Nanobody variants against the Protein NO VEIN C-terminal domain-containing protein

A binder at this site must cover aliphatic side chains while accommodating the acidic, basic and amide groups that lie among them, across a surface of helix, strand and loop. The target is the Protein NO VEIN C-terminal domain-containing protein from Morganellaceae, and the binder is a nanobody with three binding loops, CDR1 to CDR3.

Target sequence: MNNIKKKGYHREHIYPNESFVQESIEKHFISKGFDIENKPNVDLSCVHPESRESWMIEAKGQSKSIGVDFKTAIGQIIFRMDNDDYKYGIAVPNTKQYLAQINKVPDLVIERLRLVFFVVSEDGSVSTLN

Starting nanobody: QGQLVESGGGLVQPGGSLRLSCADAGSLFAYYWMGWYRQAPGKERELVARISFTGNTKYADFVKGRFTISRDNAKSTLYLQMNSLKPEDTAMYYCAKVNNAFPSGSGYYWGQGTRVTVSA

The predicted pose of the binder on its target:
């Protein structure tokens, strides 16, 4: 009987898990007129068809290893930084633990990488920190 | 419109001082990069100073040590102390959230501004 509730299950988008964060950041960019690009190995790649503004974004959710997950997201996004025309971001839940991780990133790194942090709240809204 | 409200502008003689304040009615103030911008009549808006969420500052060249940006996260308030004011500092002053991604030093999410007039 335990498997009856799993029949036909899709991944749950429950805040603050990663799928919720991913869906929220996708909806945020779609609502601003961006088209999603089909690029492998990046959580979100999108381009605005009129302005040509382009983004690559890595998403992380709440986990038991937030510090490791945050560093992994930074490493993942750095390996995408091969195009000066793209903007690069990391999307995380609006939690004290993730905000503390963001505060540890040196200003020099943020400026040189032109790295943008997005935080996603429980209602799905997205805040751009920098 | 944004949740940023500037105050502290006014009329001052050359050499005088003013302290601008910007109250943030929203959340996450402590985590935003914040800045002061100004726009003189007939000119484009330009960066005056910005401060990161860790408190590190940068200033436009024309400031030359006369202005100091600061933040009080407990009061969700950004400040600009302006000393040794000159007539060319006459402008509308805006606080904003700073966007450092593209182009460097761009602002977004603006307040309504506070006017500073330095009479010659």
């Amino acid at each position: 009987m335990n498997n009856i509730k799993k029949k036909g299950y899709h991944r749950e988008h429950i805040y603050p898990n990663e799928s919720f964060v991913q869906e929220s950041i996708e909806k945020h960019f779609i609502s601003k007129g961006f088209d999603i690009e089909n690029k492998p190995n990046v959580d979100l790649s999108c381009v605005h068809p009129e302005s040509r503004e382009s983004w690559m974004i890595e998403a992380k959710g709440q986990s038991k290893s937030i510090g490791v997950d945050f560093k992994t997201a930074i490493g993942q996004i750095i390996f995408r930084m091969d195009n000066d025309d793209y903007k690069y971001g990391i999307a995380v839940p609006n939690t004290k633990q993730y905000l503390a991780q963001i505060n540890k990133v040196p200003d020099l790194v943020i400026e040189r990488l032109r790295l943008v942090f997005f935080v996603v709240s429980e209602d799905g809204s997205v805040s751009t920190l920098n | 419109q944004g949740q940023l409200v500037e105050s502290g502008g006014g009329l001052v003689q050359p050499g005088g001082s003013l302290r601008l304040s910007c109250a943030d009615a929203g959340s996450l103030f402590a985590y935003y990069w914040m800045g002061w911008y100004r726009q003189a009549p007939g000119k484009e808006r330009e960066l005056v100073a910005r401060i990161s969420f860790t408190g590190n500052t940068k200033y436009a060249d024309f400031v030359k040590g006369r202005f100091t940006i600061s933040r009080d996260n407990a009061k969700s308030t950004l400040y600009l102390q302006m000393n040794s004011l000159k007539p060319e500092d006459t402008a509308m002053y805006y606080c904003a959230k700073v966007n450092n991604a593209f182009p460097s030093g761009s602002g977004y999410y603006w307040g309504q501004g506070t006017r500073v007039t330095v009479s010659a």

Residues are numbered sequentially along each chain, not by an antibody scheme. All structures and binding outcomes are computed, and no experiment supports them. Every swap is made in the binder, and each design is built on and compared with the current lead, initially the starting nanobody.

1. F102Q replaces a CDR3 phenylalanine that rests against target K87. Within the binder, this change does not appreciably alter the predicted affinity. Q102 only grazes target E53, while binder P103 gains a contact with target F34, which may offset the loss of the ring. The swap is not kept.

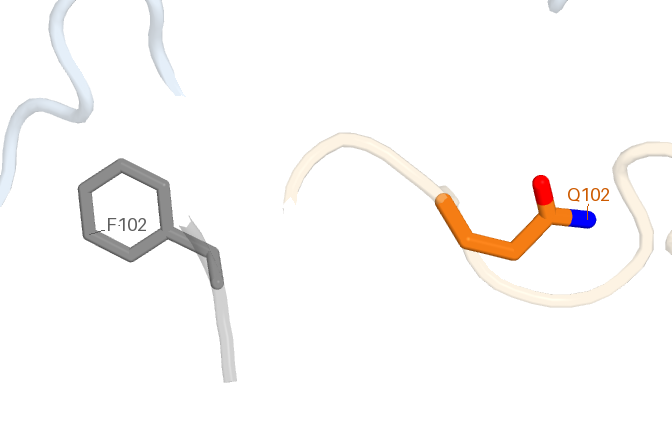
F102Q with the old binder laid onto the new pose, the old side chain gray and the new one orange; target residues, blue in other close-ups, are too distant to be drawn. Here and below, any dashes link polar atoms that lie close in one sampled model; the text goes by what most predictions agree on, which may be fewer bonds.

2. N56D and N100E replace two amides with acids. In CDR2, N56 lies against target D107 and hydrogen-bonds to it; in CDR3, N100 shares a backbone hydrogen bond with target N130. For this variant, the predicted affinity declines sharply. No reliable complex emerges. Repulsion between binder D56 and target D107 is a plausible cause, but the two swaps cannot be separated.

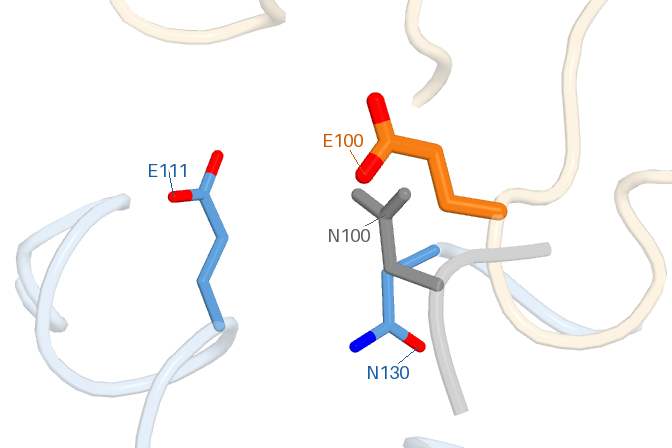
N100E, shown with target E111 and N130.

3. W33R replaces a CDR1 tryptophan that touches target D107, I110, E111 and N130 and forms a backbone hydrogen bond with L129. Taken alone, this variant is predicted to bind far less tightly than the current lead. Its placement on the target is uncertain. Although arginine could pair with the nearby acids, it probably cannot reproduce the broad, flat packing surface of the indole.

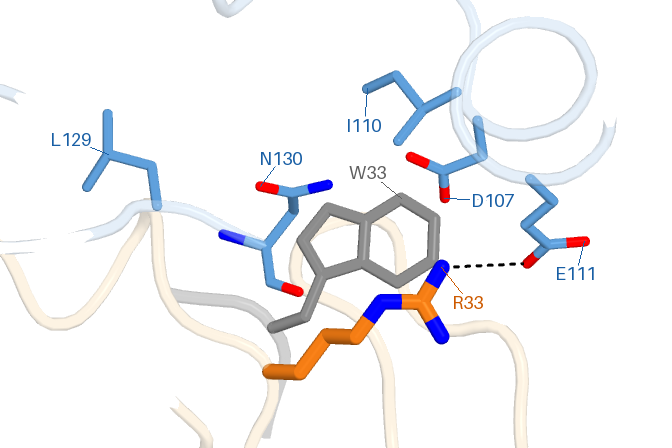
W33R, shown with target D107, I110, E111, L129 and N130.

4. Y31V and V98H are made together. Y31 in CDR1 lies against target L99, N103 and L129, whereas V98 in CDR3 just brushes N130. These changes greatly decrease the binder's computed affinity, and no dependable binding mode is found. Valine may be too short to fill the tyrosine's place, though the histidine could also contribute.

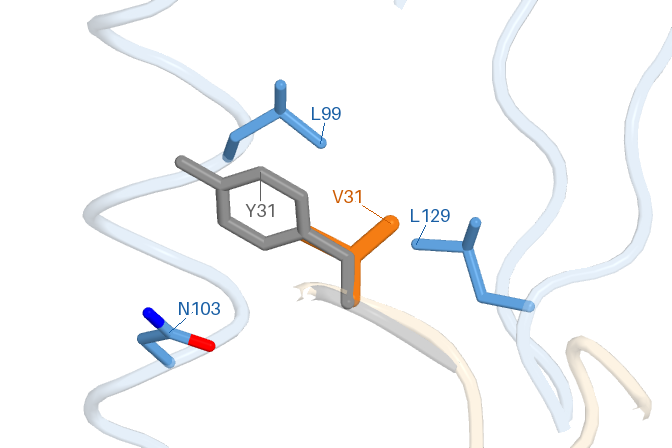
Y31V laid onto the earlier design's pose, with target L99, N103 and L129.

5. W33Y and V98S alter the tryptophan beside target I110 and the valine at the fringe of target N130. For this pair, the modelled affinity falls steeply. The new contacts cannot be assigned with confidence. A smaller aromatic ring may be a poor substitute for indole, but an effect of the serine cannot be excluded.

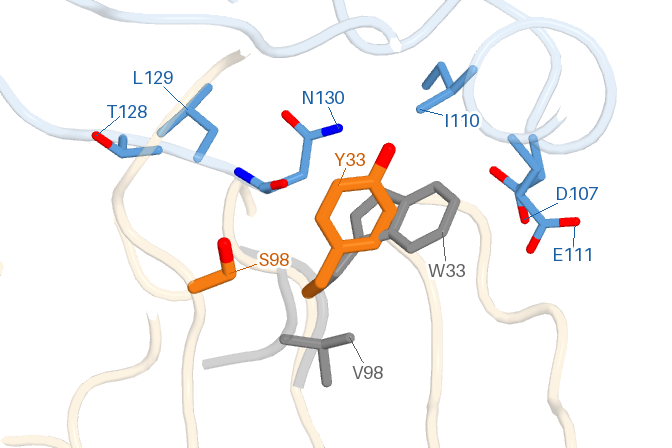
W33Y and V98S laid onto the earlier design's pose, with target D107, I110, E111, T128, L129 and N130.

6. Y31E puts an acid where the tyrosine meets target L99, N103 and L129. On its own, this swap is expected to make binding much weaker than in the current lead. The complex is left poorly defined. A likely reason is that a carboxylate, which prefers water, covers the two leucines less well than an aromatic ring.

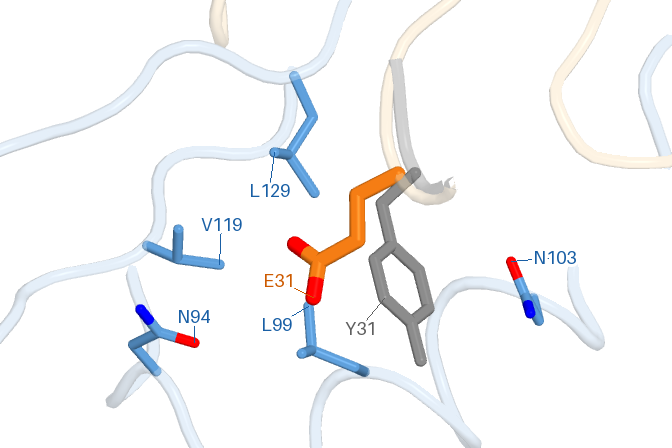
Y31E laid onto the earlier design's pose, with target N94, L99, N103, V119 and L129.

7. R50D reverses the charge of a CDR2 residue that forms a salt bridge with target E111. The change strongly decreases the binder's predicted affinity, and no trustworthy arrangement of the two chains results. Aspartate presumably replaces an attraction with a repulsion.

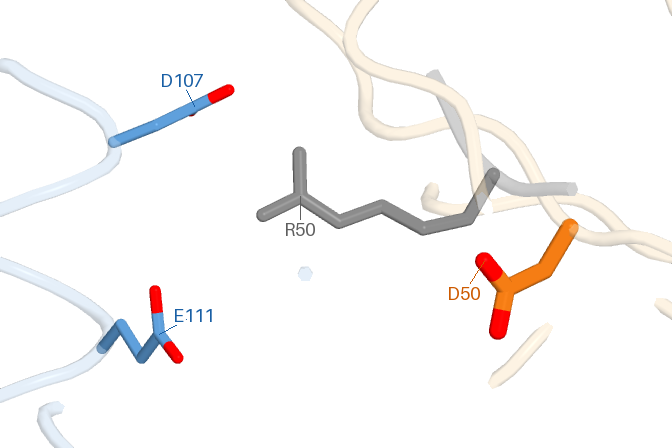
R50D, shown with target D107 and E111.

8. R50Q exchanges the same partner of target E111 for a neutral amide. For this variant, the computed affinity declines, though less than with aspartate. The bound geometry is again unresolved. Together, the two swaps suggest that losing the positive charge is costly and that a negative charge adds to the cost.

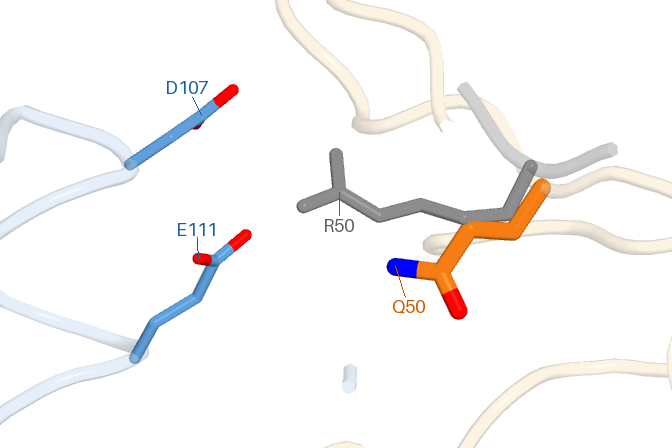
R50Q, shown with target D107 and E111.

9. W33V shrinks the side chain that covers target D107, I110, E111 and N130, while A101Q enlarges a CDR3 residue in faint contact with target R114, V116 and N130. This variant is predicted to bind much less tightly than the current lead, which is still the starting nanobody. It has no well-defined position on the target. Lost indole packing would fit the earlier swaps at position 33, although the glutamine's share is unknown.

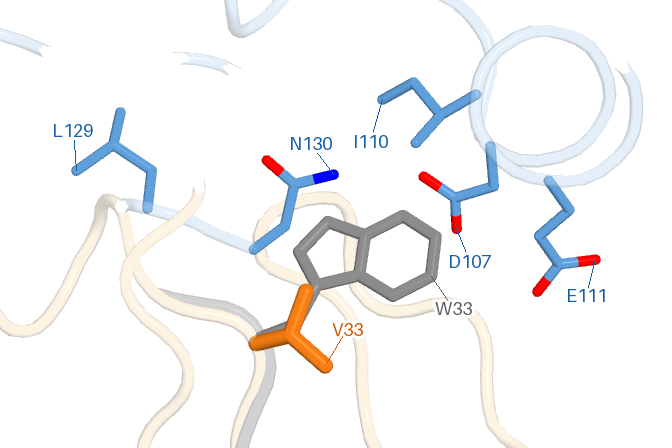
W33V laid onto the earlier design's pose, with target D107, I110, E111, L129 and N130.

10. F53S removes a CDR2 ring that sits against target I102, N103 and I110. Within the binder, this change greatly increases the predicted affinity. S53 hydrogen-bonds to target N103, and binder F102 gains a contact with target E53. The phenyl ring may have crowded the target helix, whereas a small hydroxyl can engage its amide and let the loops settle. This design becomes the current lead.

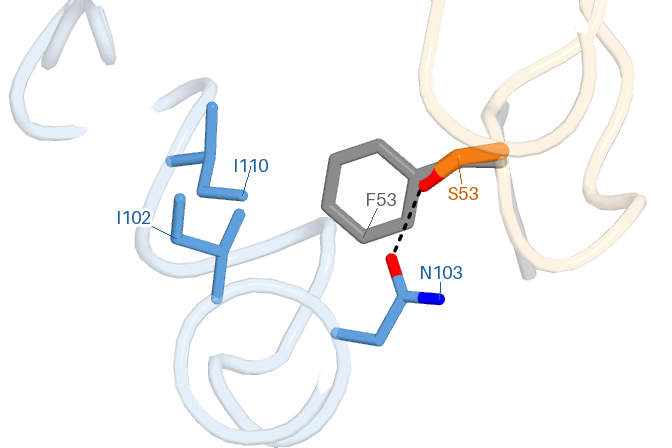
F53S, shown with target I102, N103 and I110.

11. W33H substitutes an imidazole for the indole that spans target D107, I110, E111 and N130. For this variant, the modelled affinity drops heavily, with no credible complex to inspect. Histidine is aromatic but smaller and more polar, which suggests that the size and hydrophobic surface of tryptophan matter.

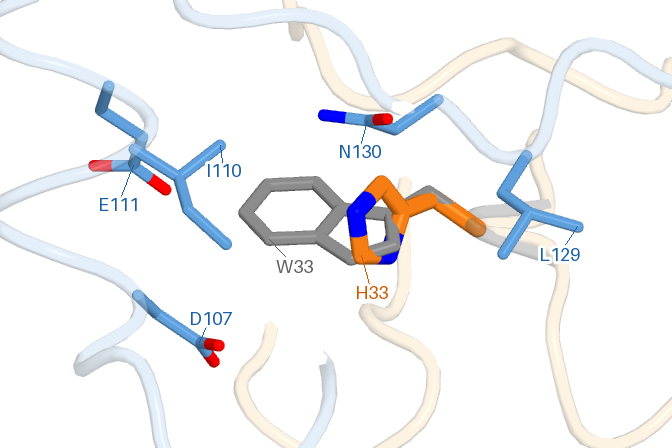
W33H laid onto the earlier design's pose, with target D107, I110, E111, L129 and N130.

12. Y31N places a short amide where the tyrosine contacts target L99, N103 and L129. Taken alone, this variant is expected to bind less tightly than the current lead. Of those three target residues, binder N31 retains only L129. As with valine and glutamate, the side chain probably lacks the reach and nonpolar surface of the ring.

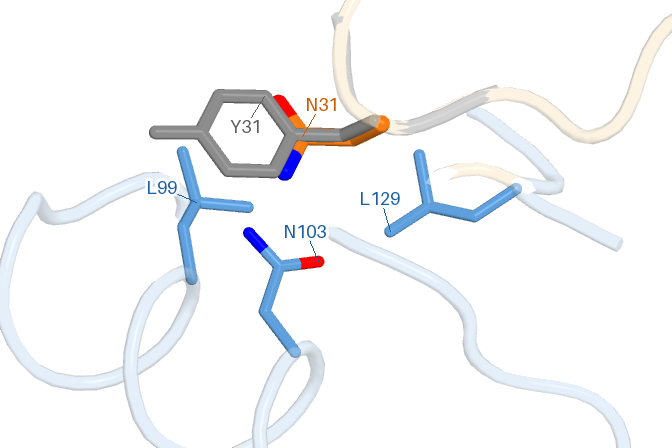
Y31N, shown with target L99, N103 and L129.

13. K58R and N100V are combined. K58 in CDR2 forms a salt bridge with target E111, and binder N100 both touches target N130 and hydrogen-bonds to it, backbone to backbone. These changes increase the binder's computed affinity. R58 keeps the salt bridge, while V100 preserves both interactions with N130 and adds packing against target I110 and R114. The extra nonpolar contact may help, but neither swap is tested alone. Both are carried forward in the current lead.

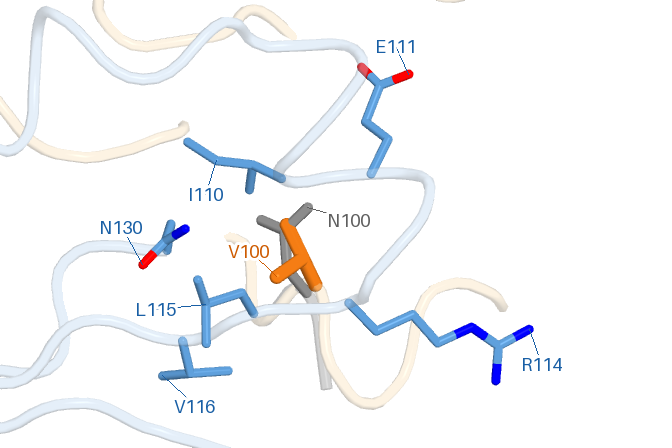
N100V, shown with target I110, E111, R114, L115, V116 and N130.

14. A101P replaces a CDR3 alanine that now rests against target W55 and K87. For this variant, the predicted affinity declines sharply. P101 contacts target F29, W55, F118 and T128, but binder S53 loses its hydrogen bond to target N103, and binder F102 loses its contact with target K87. Proline's constrained backbone may reshape the loop and shift the binder on the site.

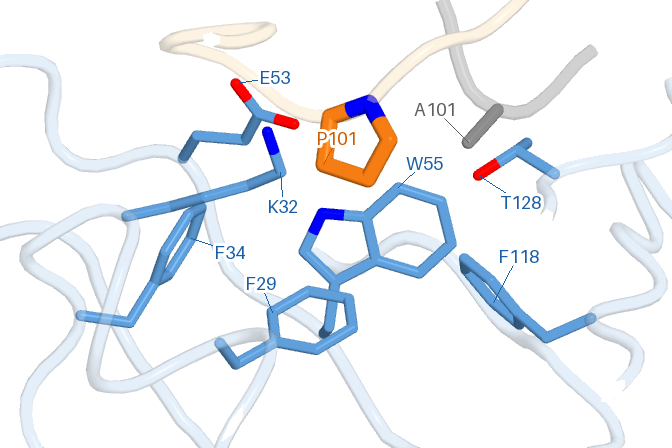
A101P with the old binder laid onto the new pose, showing target F29, K32, F34, E53, W55, F118 and T128.

15. S104D adds a negative charge at a CDR3 position with no consistent target contact. By itself, this swap is predicted to give tighter binding than the current lead. D104 has no stable partner on the target either, although binder T54 gains a contact with target N103. The contacts do not explain how the swap acts. This design becomes the current lead.

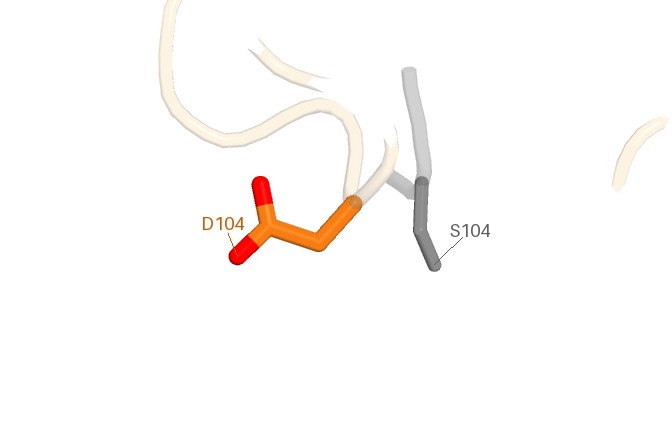
S104D, with no target residue close enough to be drawn.

16. F102Y adds a hydroxyl to the ring that now lies against target E53, W55 and K87. The change leaves the binder's modelled affinity about the same. Y102 keeps all three contacts and adds a hydrogen bond to target E53, which may only repay the cost of removing water from the two groups. The swap is not kept.

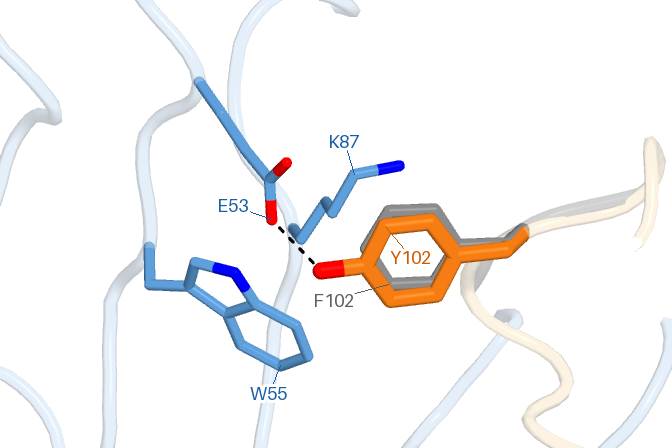
F102Y, shown with target E53, W55 and K87.

The best design overall is design 15, which carries F53S, K58R, N100V and S104D. It is predicted to bind far more tightly than the starting nanobody, and its interface is modelled with confidence.

Final nanobody: QGQLVESGGGLVQPGGSLRLSCADAGSLFAYYWMGWYRQAPGKERELVARISSTGNTRYADFVKGRFTISRDNAKSTLYLQMNSLKPEDTAMYYCAKVNVAFPDGSGYYWGQGTRVTVSA

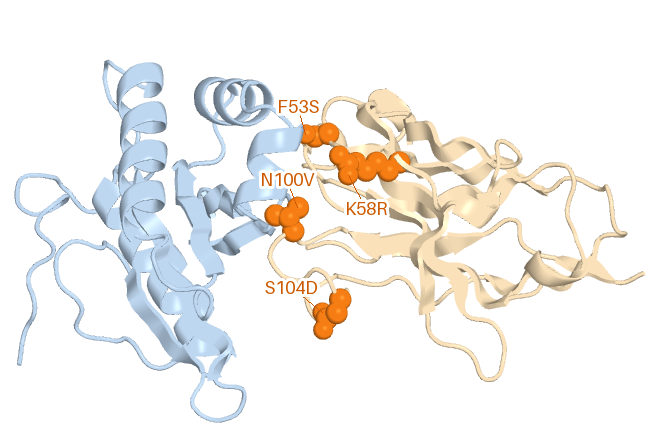
The final complex, with the target pale blue, the binder pale orange and the side chains that differ from the start as orange spheres.

For this target, the predictions favor large aromatic side chains in CDR1. Binder Y31 covers target L99, N103 and L129, with L28 and Y32 of the same loop packing alongside. Binder W33 links the target helix around I110 to the chain end at L129 and N130. Every design that replaces Y31 or W33 has lower predicted affinity.

In CDR2, they favor polar and basic groups. Binder S52, T54 and N56 hydrogen-bond to target D107, serine is preferred over phenylalanine at binder position 53 beside target N103, and binder R50 and R58 pair with target E111. In CDR3, they favor V100 against target I110 and R114, at least together with binder R58, as well as alanine over proline at 101 and, for unclear reasons, aspartate at 104. Binder position 102 tolerates phenylalanine, tyrosine or glutamine. The predictions argue against shrinking the rings at binder positions 31 and 33, removing the positive charge at 50, placing acids opposite target D107 and E111, and constraining CDR3 with proline at 101.